A minibinder and its variants against a bacterial nucleotidyltransferase domain protein

The starting design was a 77-residue minibinder that laid two helices against a largely helical patch of its target, a bacterial polymerase beta nucleotidyltransferase domain-containing protein. All structures and outcomes described here were computed, and none was tested in the laboratory.

Target sequence: MTKPIHEIQQAYPADVARNLARAVAILKAGGCQEVYLFGSTATGTRHVGSDLDFAVRGCPPHAFFQLLGQLLSELEHPVDLVDLDLSSPFVEALLSSEELVYLG

Starting design: MTLKEIVTQWAKAGIEEFRKGLSRKSVRKARILFRLLRQLLRRKGKLSPEIEKLVDELEEKYVKELKEEIKELEANN

Structure prediction before any mutation:
């Protein structure tokens, strides 16, 4: 279930909220089942030039870098994209940190 | 498919998105895409010297191509 746009707009600055909503639309349309925010934007420590850090579940493996390219083309901020379905120490730490904010 | 083939296809897929709306920003986006590709491979323990060399070569290849394509686009305007 995707968060309503107005909840995103209430929690984040207008330009960030617009970019978060756009990213969710892109990632969901590309087949990702769950989209999360993490990093400095999620923790409220964002500074100018910070990446928008997205994490996904259920992303089709063949689409991941195409979707990353689309995000980099369409968003106004630098982007990171993490696939939560691919085991790694980073993903395990991210899941245990409670840093993930569900977006859709 | 081999890891080299997979990495090559991933890079190509990302770059083709930039070509859909080619601009002066496309080279910087390519640099970011390749930085994130290296980060993903490193997180998976797959960024061997051999794979890193391939990624470096792909990055310079696509950056050169995009620069030439941007020049051609600007020269025709």

On the binder's first helix, W10 rested on target F65, A13 on target Q66, and F18 on target G69 and L72, while E17 hydrogen-bonded to target Q66. The second helix ran from K29 and I32, beside target L72, through L36, L37 and L40, which together covered target F64, F65 and L68. Beyond them, binder R43 and K44 reached target D80, L86 and F90. Each round made one change to the current lead, the best design up to that point.

Round 1 made the change R43->M in the second helix, where the arginine formed a salt bridge with target D80 and lay against target F90. The predicted effect was negative, and the starting design was kept. The variant could not be placed on the target with confidence, possibly because this version of the interface relied on the charge pair.

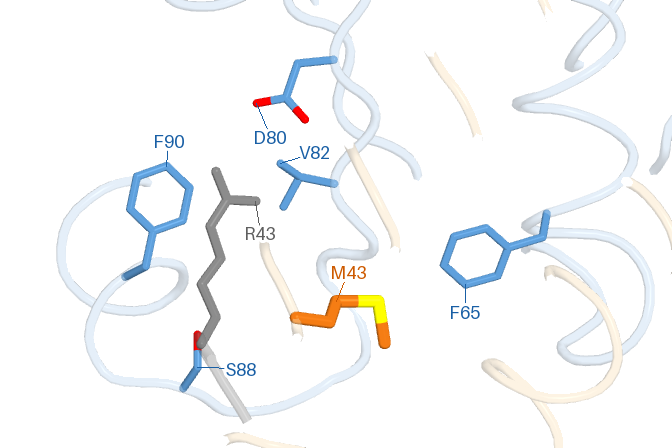
R43->M overlaid on the earlier pose, with the old side chain in gray, the new one in orange and target F65, D80, V82, S88 and F90 in blue. The close-ups each come from a single predicted structure, whose polar contacts are dashed; some don't hold up in repeat predictions, and the text doesn't count them.

In round 2, R35->Q replaced a second-helix arginine that had no consistent contact with the target. The predicted effect was neutral, and the change was set aside. Glutamine found no steady partner either, which probably explains why the lost charge mattered little.

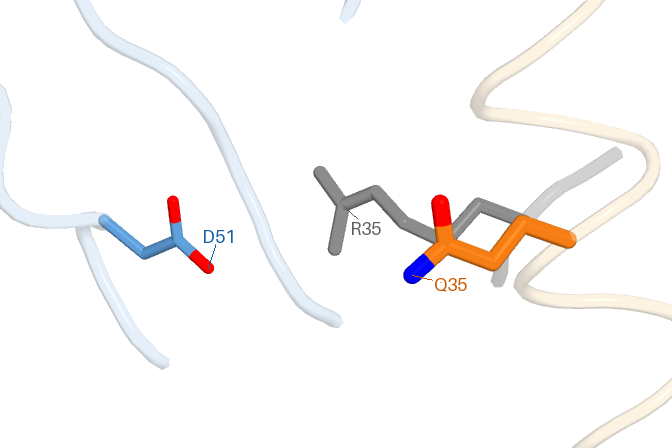
R35->Q, shown with target D51.

Round 3 tested F18->I in the first helix, where the aromatic ring lay on target G69 and L72. The change had a positive predicted effect and entered the current lead. Isoleucine only grazed target G69 and S73, but binder L33 now met target L68 and L72, and binder K29 hydrogen-bonded to the backbone of target L72. The salt bridge from binder R43 to target D80 disappeared. A smaller side chain may have let the second helix settle onto the target's leucines.

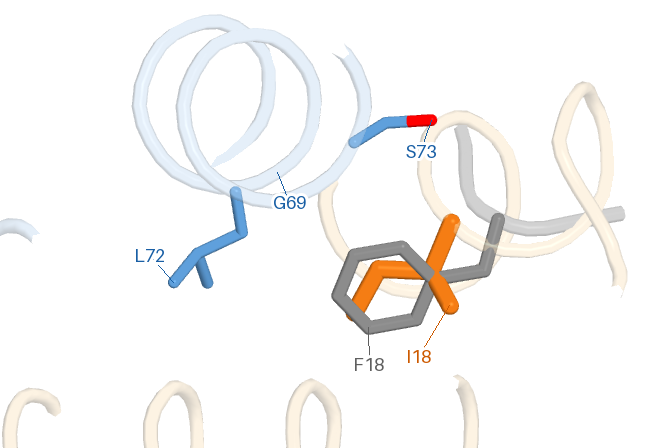
F18->I beside target G69, L72 and S73.

Round 4 introduced G21->N in the loop between the helices, where glycine made only faint contact with target S73. The predicted effect was positive, and the change was carried forward. Asparagine formed a hydrogen bond to that serine, suggesting a benefit from a polar side chain at this edge of the site.

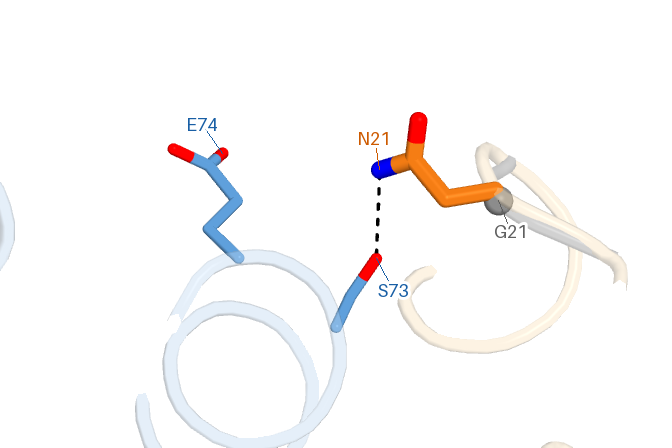
G21->N with target S73 and E74.

In round 5, K44->W replaced a second-helix lysine that brushed target L86. Its predicted effect was negative, so lysine stayed. Tryptophan rested on target L86 and the salt bridge from binder R43 returned, but binder E17 lost contact with target Q70 and binder N21 lost its bond to target S73. Fitting a large ring at one end of the interface may have loosened the other.

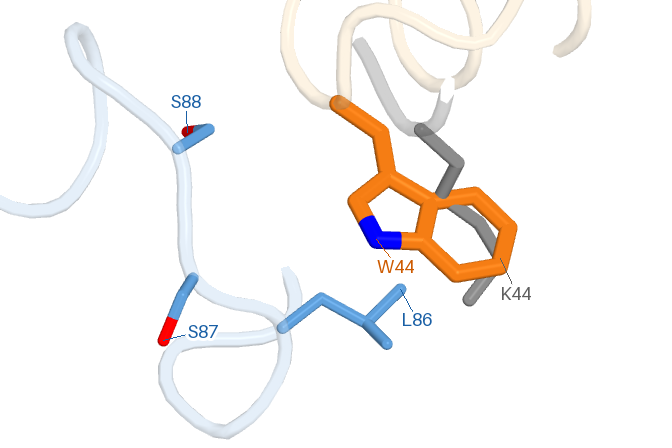
K44->W near target L86, S87 and S88.

Round 6 tried K29->I in the second helix. The lysine lay against target L72 and S73 and hydrogen-bonded to the backbone of the former. The predicted effect was strongly negative, and the change was dropped. Isoleucine still touched target L72, but the hydrogen bonds from binder positions 29 and 21 were both gone. Binder L36 gained contact with target L72 and binder R43 regained its salt bridge, apparently too little to replace the lysine's reach and hydrogen-bonding tip.

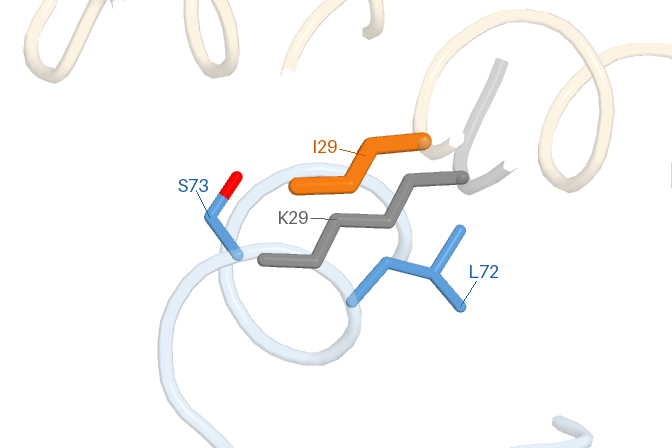
K29->I beside target L72 and S73.

Round 7 made the change L33->K one turn farther along, where leucine sat against target L68 and L72. A strongly negative predicted effect left the current lead as it was. No reliable binding arrangement emerged, plausibly because burying a charge against hydrophobic side chains is costly.

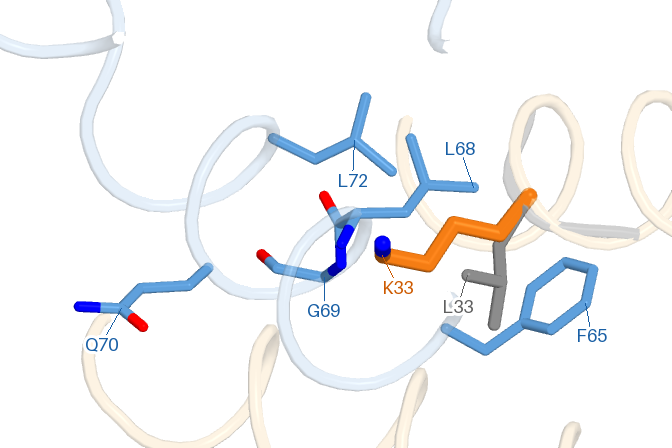
L33->K overlaid on the earlier pose, with target F65, L68, G69, Q70 and L72.

In round 8, E17->T altered the first-helix glutamate that hydrogen-bonded to target Q66 and stretched across target Q66, G69 and Q70. The predicted effect was strongly negative, and glutamate was retained. The variant's position on the target was uncertain. Threonine was probably too short to make the same contacts, and its branched side chain is also less suited to a helix.

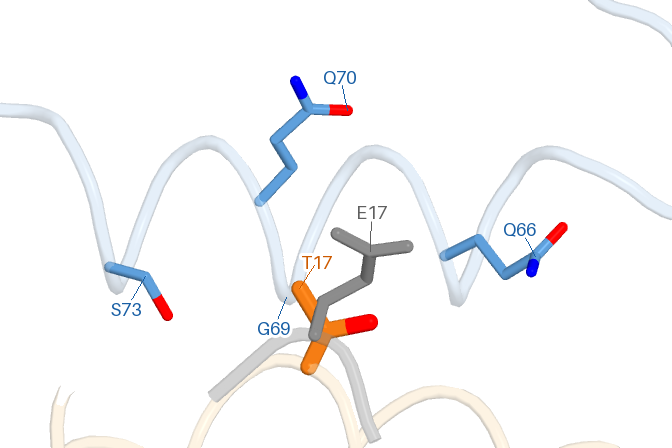
E17->T with target Q66, G69, Q70 and S73.

Round 9 tested G14->S, at a first-helix glycine in light contact with target F65, Q66 and G69. The change was rejected for a strongly negative predicted effect. The complex could not be modelled confidently. Glycine has no side chain, and the binder and target helices may have approached too closely here to admit even serine.

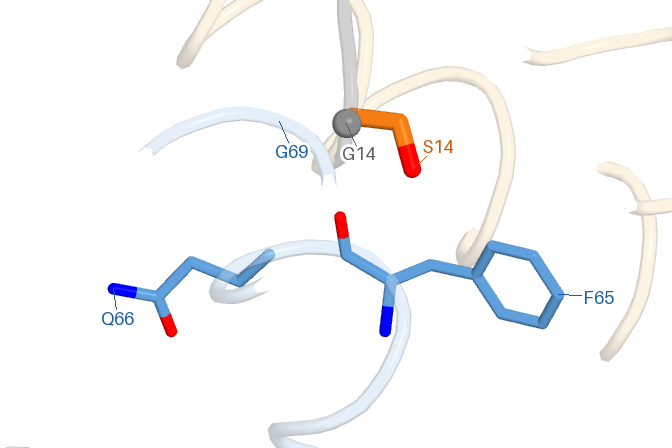
G14->S overlaid on the earlier pose, with target F65, Q66 and G69.

Round 10 introduced L40->H in the second helix, where leucine touched target F64, F65 and L86. The predicted effect was positive, and the variant became the current lead. Histidine kept the same neighbors, while binder K29 lost its contact with target S73. A flat ring might suit the nearby phenylalanines, but the contacts alone did not explain the gain.

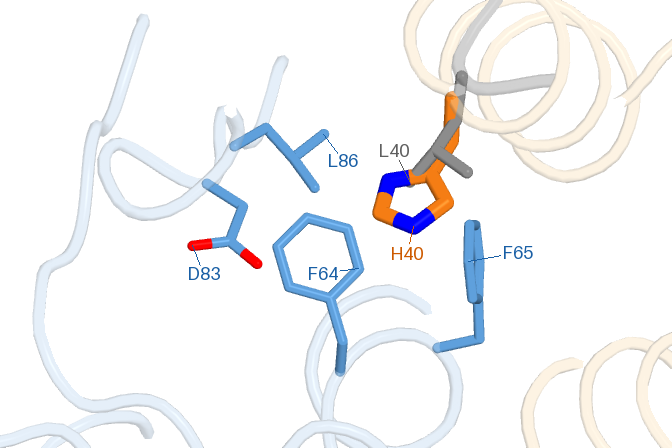
L40->H among target F64, F65, D83 and L86.

In round 11, I32->Y replaced a second-helix isoleucine resting on target L72. The predicted effect was strongly negative, so isoleucine remained. Tyrosine touched the same leucine, leaving no clear cause in the contacts. Its long, rigid ring may have fitted less well than a compact aliphatic group.

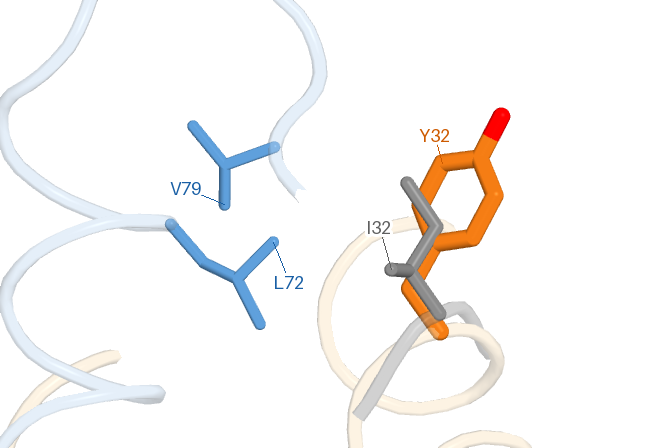
I32->Y with target L72 and V79.

Round 12 applied R43->M to the current lead, in which the arginine lay against target F90. The change had a positive predicted effect and was adopted. Methionine spread over target L86, S88 and F90, a largely nonpolar patch suited to its flexible, uncharged side chain. Unlike in round 1, there was no salt bridge with target D80 to lose, which may explain the opposite result.

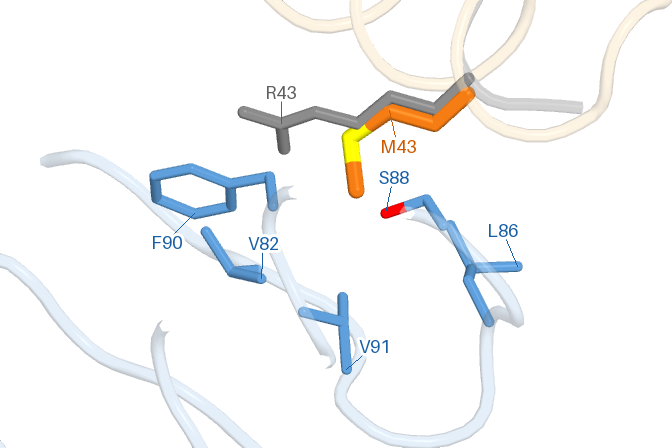
R43->M among target V82, L86, S88, F90 and V91.

Round 13 tried G14->N, at the first-helix glycine that skimmed target F65, Q66 and G69. The predicted effect was strongly negative, and glycine was kept. As with serine, no dependable placement was found, supporting the inference that there was little room here, at least for a polar side chain.

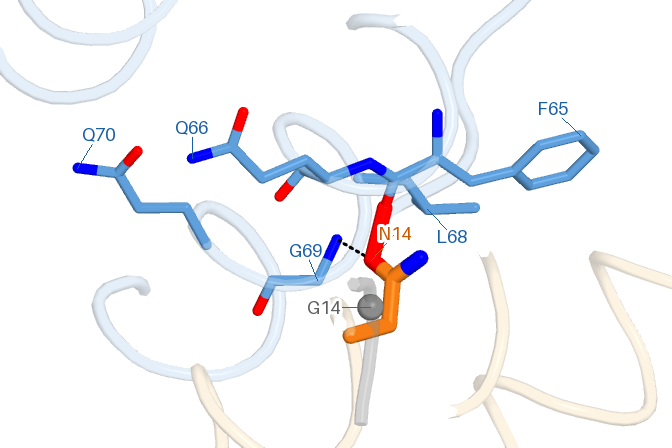
G14->N with target F65, Q66, L68, G69 and Q70.

Round 14 made the change E17->G. The glutamate lay along target Q66, G69 and Q70, hydrogen-bonding to the first of these and, through its own backbone, to target S73. With a strongly negative predicted effect, the variant was discarded. Glycine kept only glancing contact with those residues, and binder N21 lost its bond to target S73. Together with the threonine result, this suggested that the position needed a long, polar side chain comfortable in a helix.

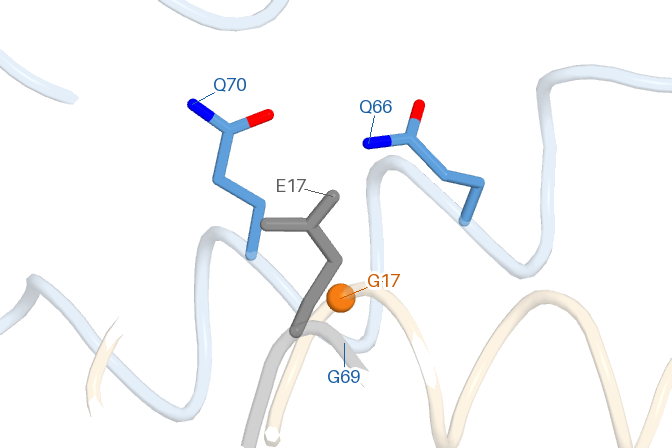
E17->G opposite target Q66, G69 and Q70.

In round 15, M43->A shortened the methionine that covered target L86, S88 and F90. The predicted effect was neutral, and methionine stayed. Alanine scarcely reached target L86, S87 and S88, while binder N21 gained a hydrogen bond to the backbone of target S73. The gain in round 12 may therefore have owed as much to removing an unpaired arginine as to adding methionine's contacts.

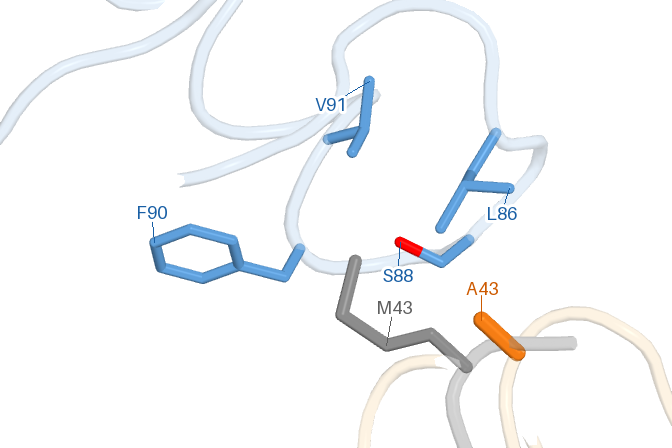
M43->A near target L86, S88, F90 and V91.

Round 16 tested L36->T in the second helix, where leucine touched target L68 and D80. The change was neutral in its predicted effect and was not carried forward. Threonine stayed against target L68 and hydrogen-bonded to target D80. Binder I32 also reached target P78, and binder R35 formed a salt bridge with target D51. These additions may only have offset the loss of leucine's hydrophobic bulk and helix preference.

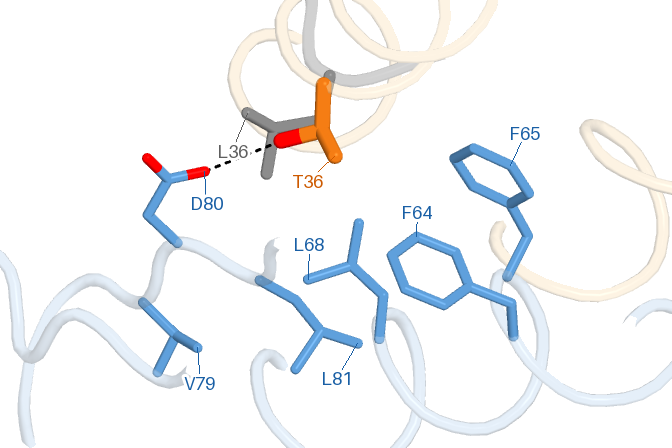
L36->T with target F64, F65, L68, V79, D80 and L81.

Round 17 introduced N21->G, restoring the original loop residue in place of the asparagine bonded to target S73. The predicted effect was neutral, and the current lead kept asparagine. Glycine lost the bond and only brushed the serine. The benefit seen in round 4 seemed to matter less once binder positions 40 and 43 had changed, although the contacts did not show why.

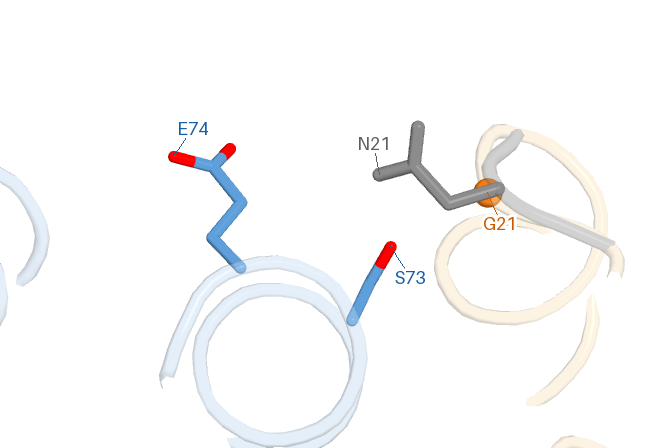
N21->G beside target S73 and E74.

In round 18, W10->V replaced the first-helix tryptophan lying on target F65. The predicted effect was strongly negative, and tryptophan was retained. Valine still touched the phenylalanine, but probably could not cover it as a broad aromatic ring did.

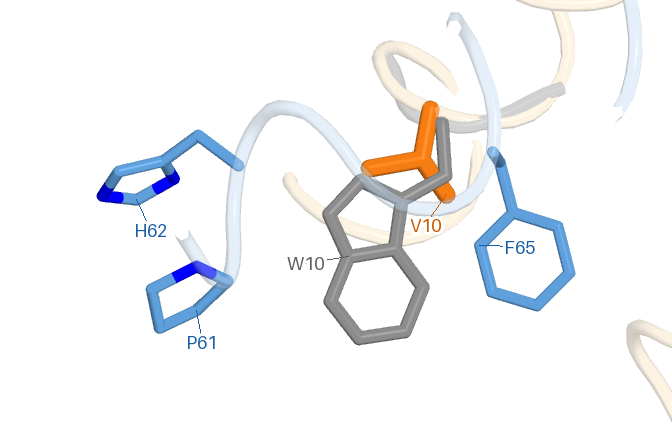
W10->V with target P61, H62 and F65.

Round 19 tried H40->Y, where the second-helix histidine met target F64, F65 and L86. A neutral predicted effect left histidine in place. Tyrosine kept those contacts and extended to target D83, suggesting that either ring suited the site and that extra reach added little.

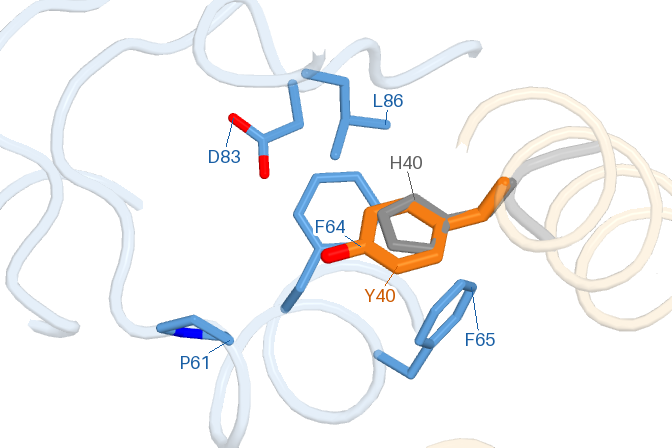
H40->Y among target P61, F64, F65, D83 and L86.

The best design overall was the lead established in round 12, carrying F18->I, G21->N, L40->H and R43->M. It ranked far above the starting design in the predictions, and its interface was modelled with confidence.

Final design: MTLKEIVTQWAKAGIEEIRKNLSRKSVRKARILFRLLRQHLRMKGKLSPEIEKLVDELEEKYVKELKEEIKELEANN

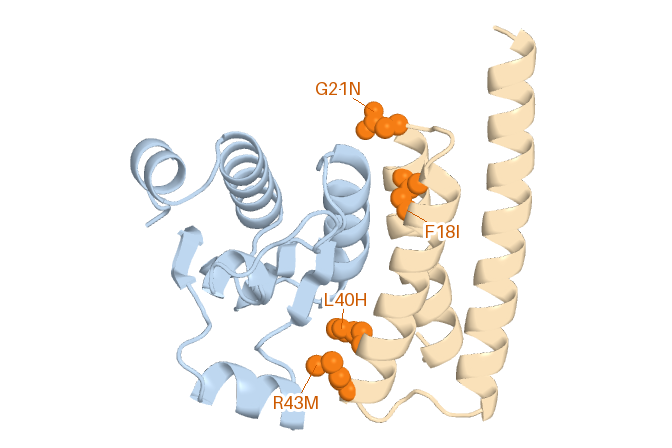
The final complex, with the target in pale blue, the binder in pale orange and the side chains that differ from the start as orange spheres.

Against this target, the predictions favored a binder fitted closely around the helix bearing target F65, L68 and L72. On the binder's first helix, that meant a large aromatic residue at position 10, glycine at 14, a long hydrogen-bonding glutamate at 17, and isoleucine over phenylalanine at 18. On the second, they favored a lysine at 29 able to reach the target backbone, aliphatic residues at 32 and 33, and a histidine or tyrosine ring at 40. Methionine or alanine suited binder position 43 once the salt bridge to target D80 was absent, while positions 21, 35 and 36 tolerated the alternatives tried, at least in some leads. Binder A13 and L37 also lined the interface but were never varied. The changes to avoid, by these predictions, were shrinking binder residues 10 or 17, adding a side chain at 14, removing the hydrogen-bond donor at 29, burying a charge at 33, and placing bulky rings at 32 or 44.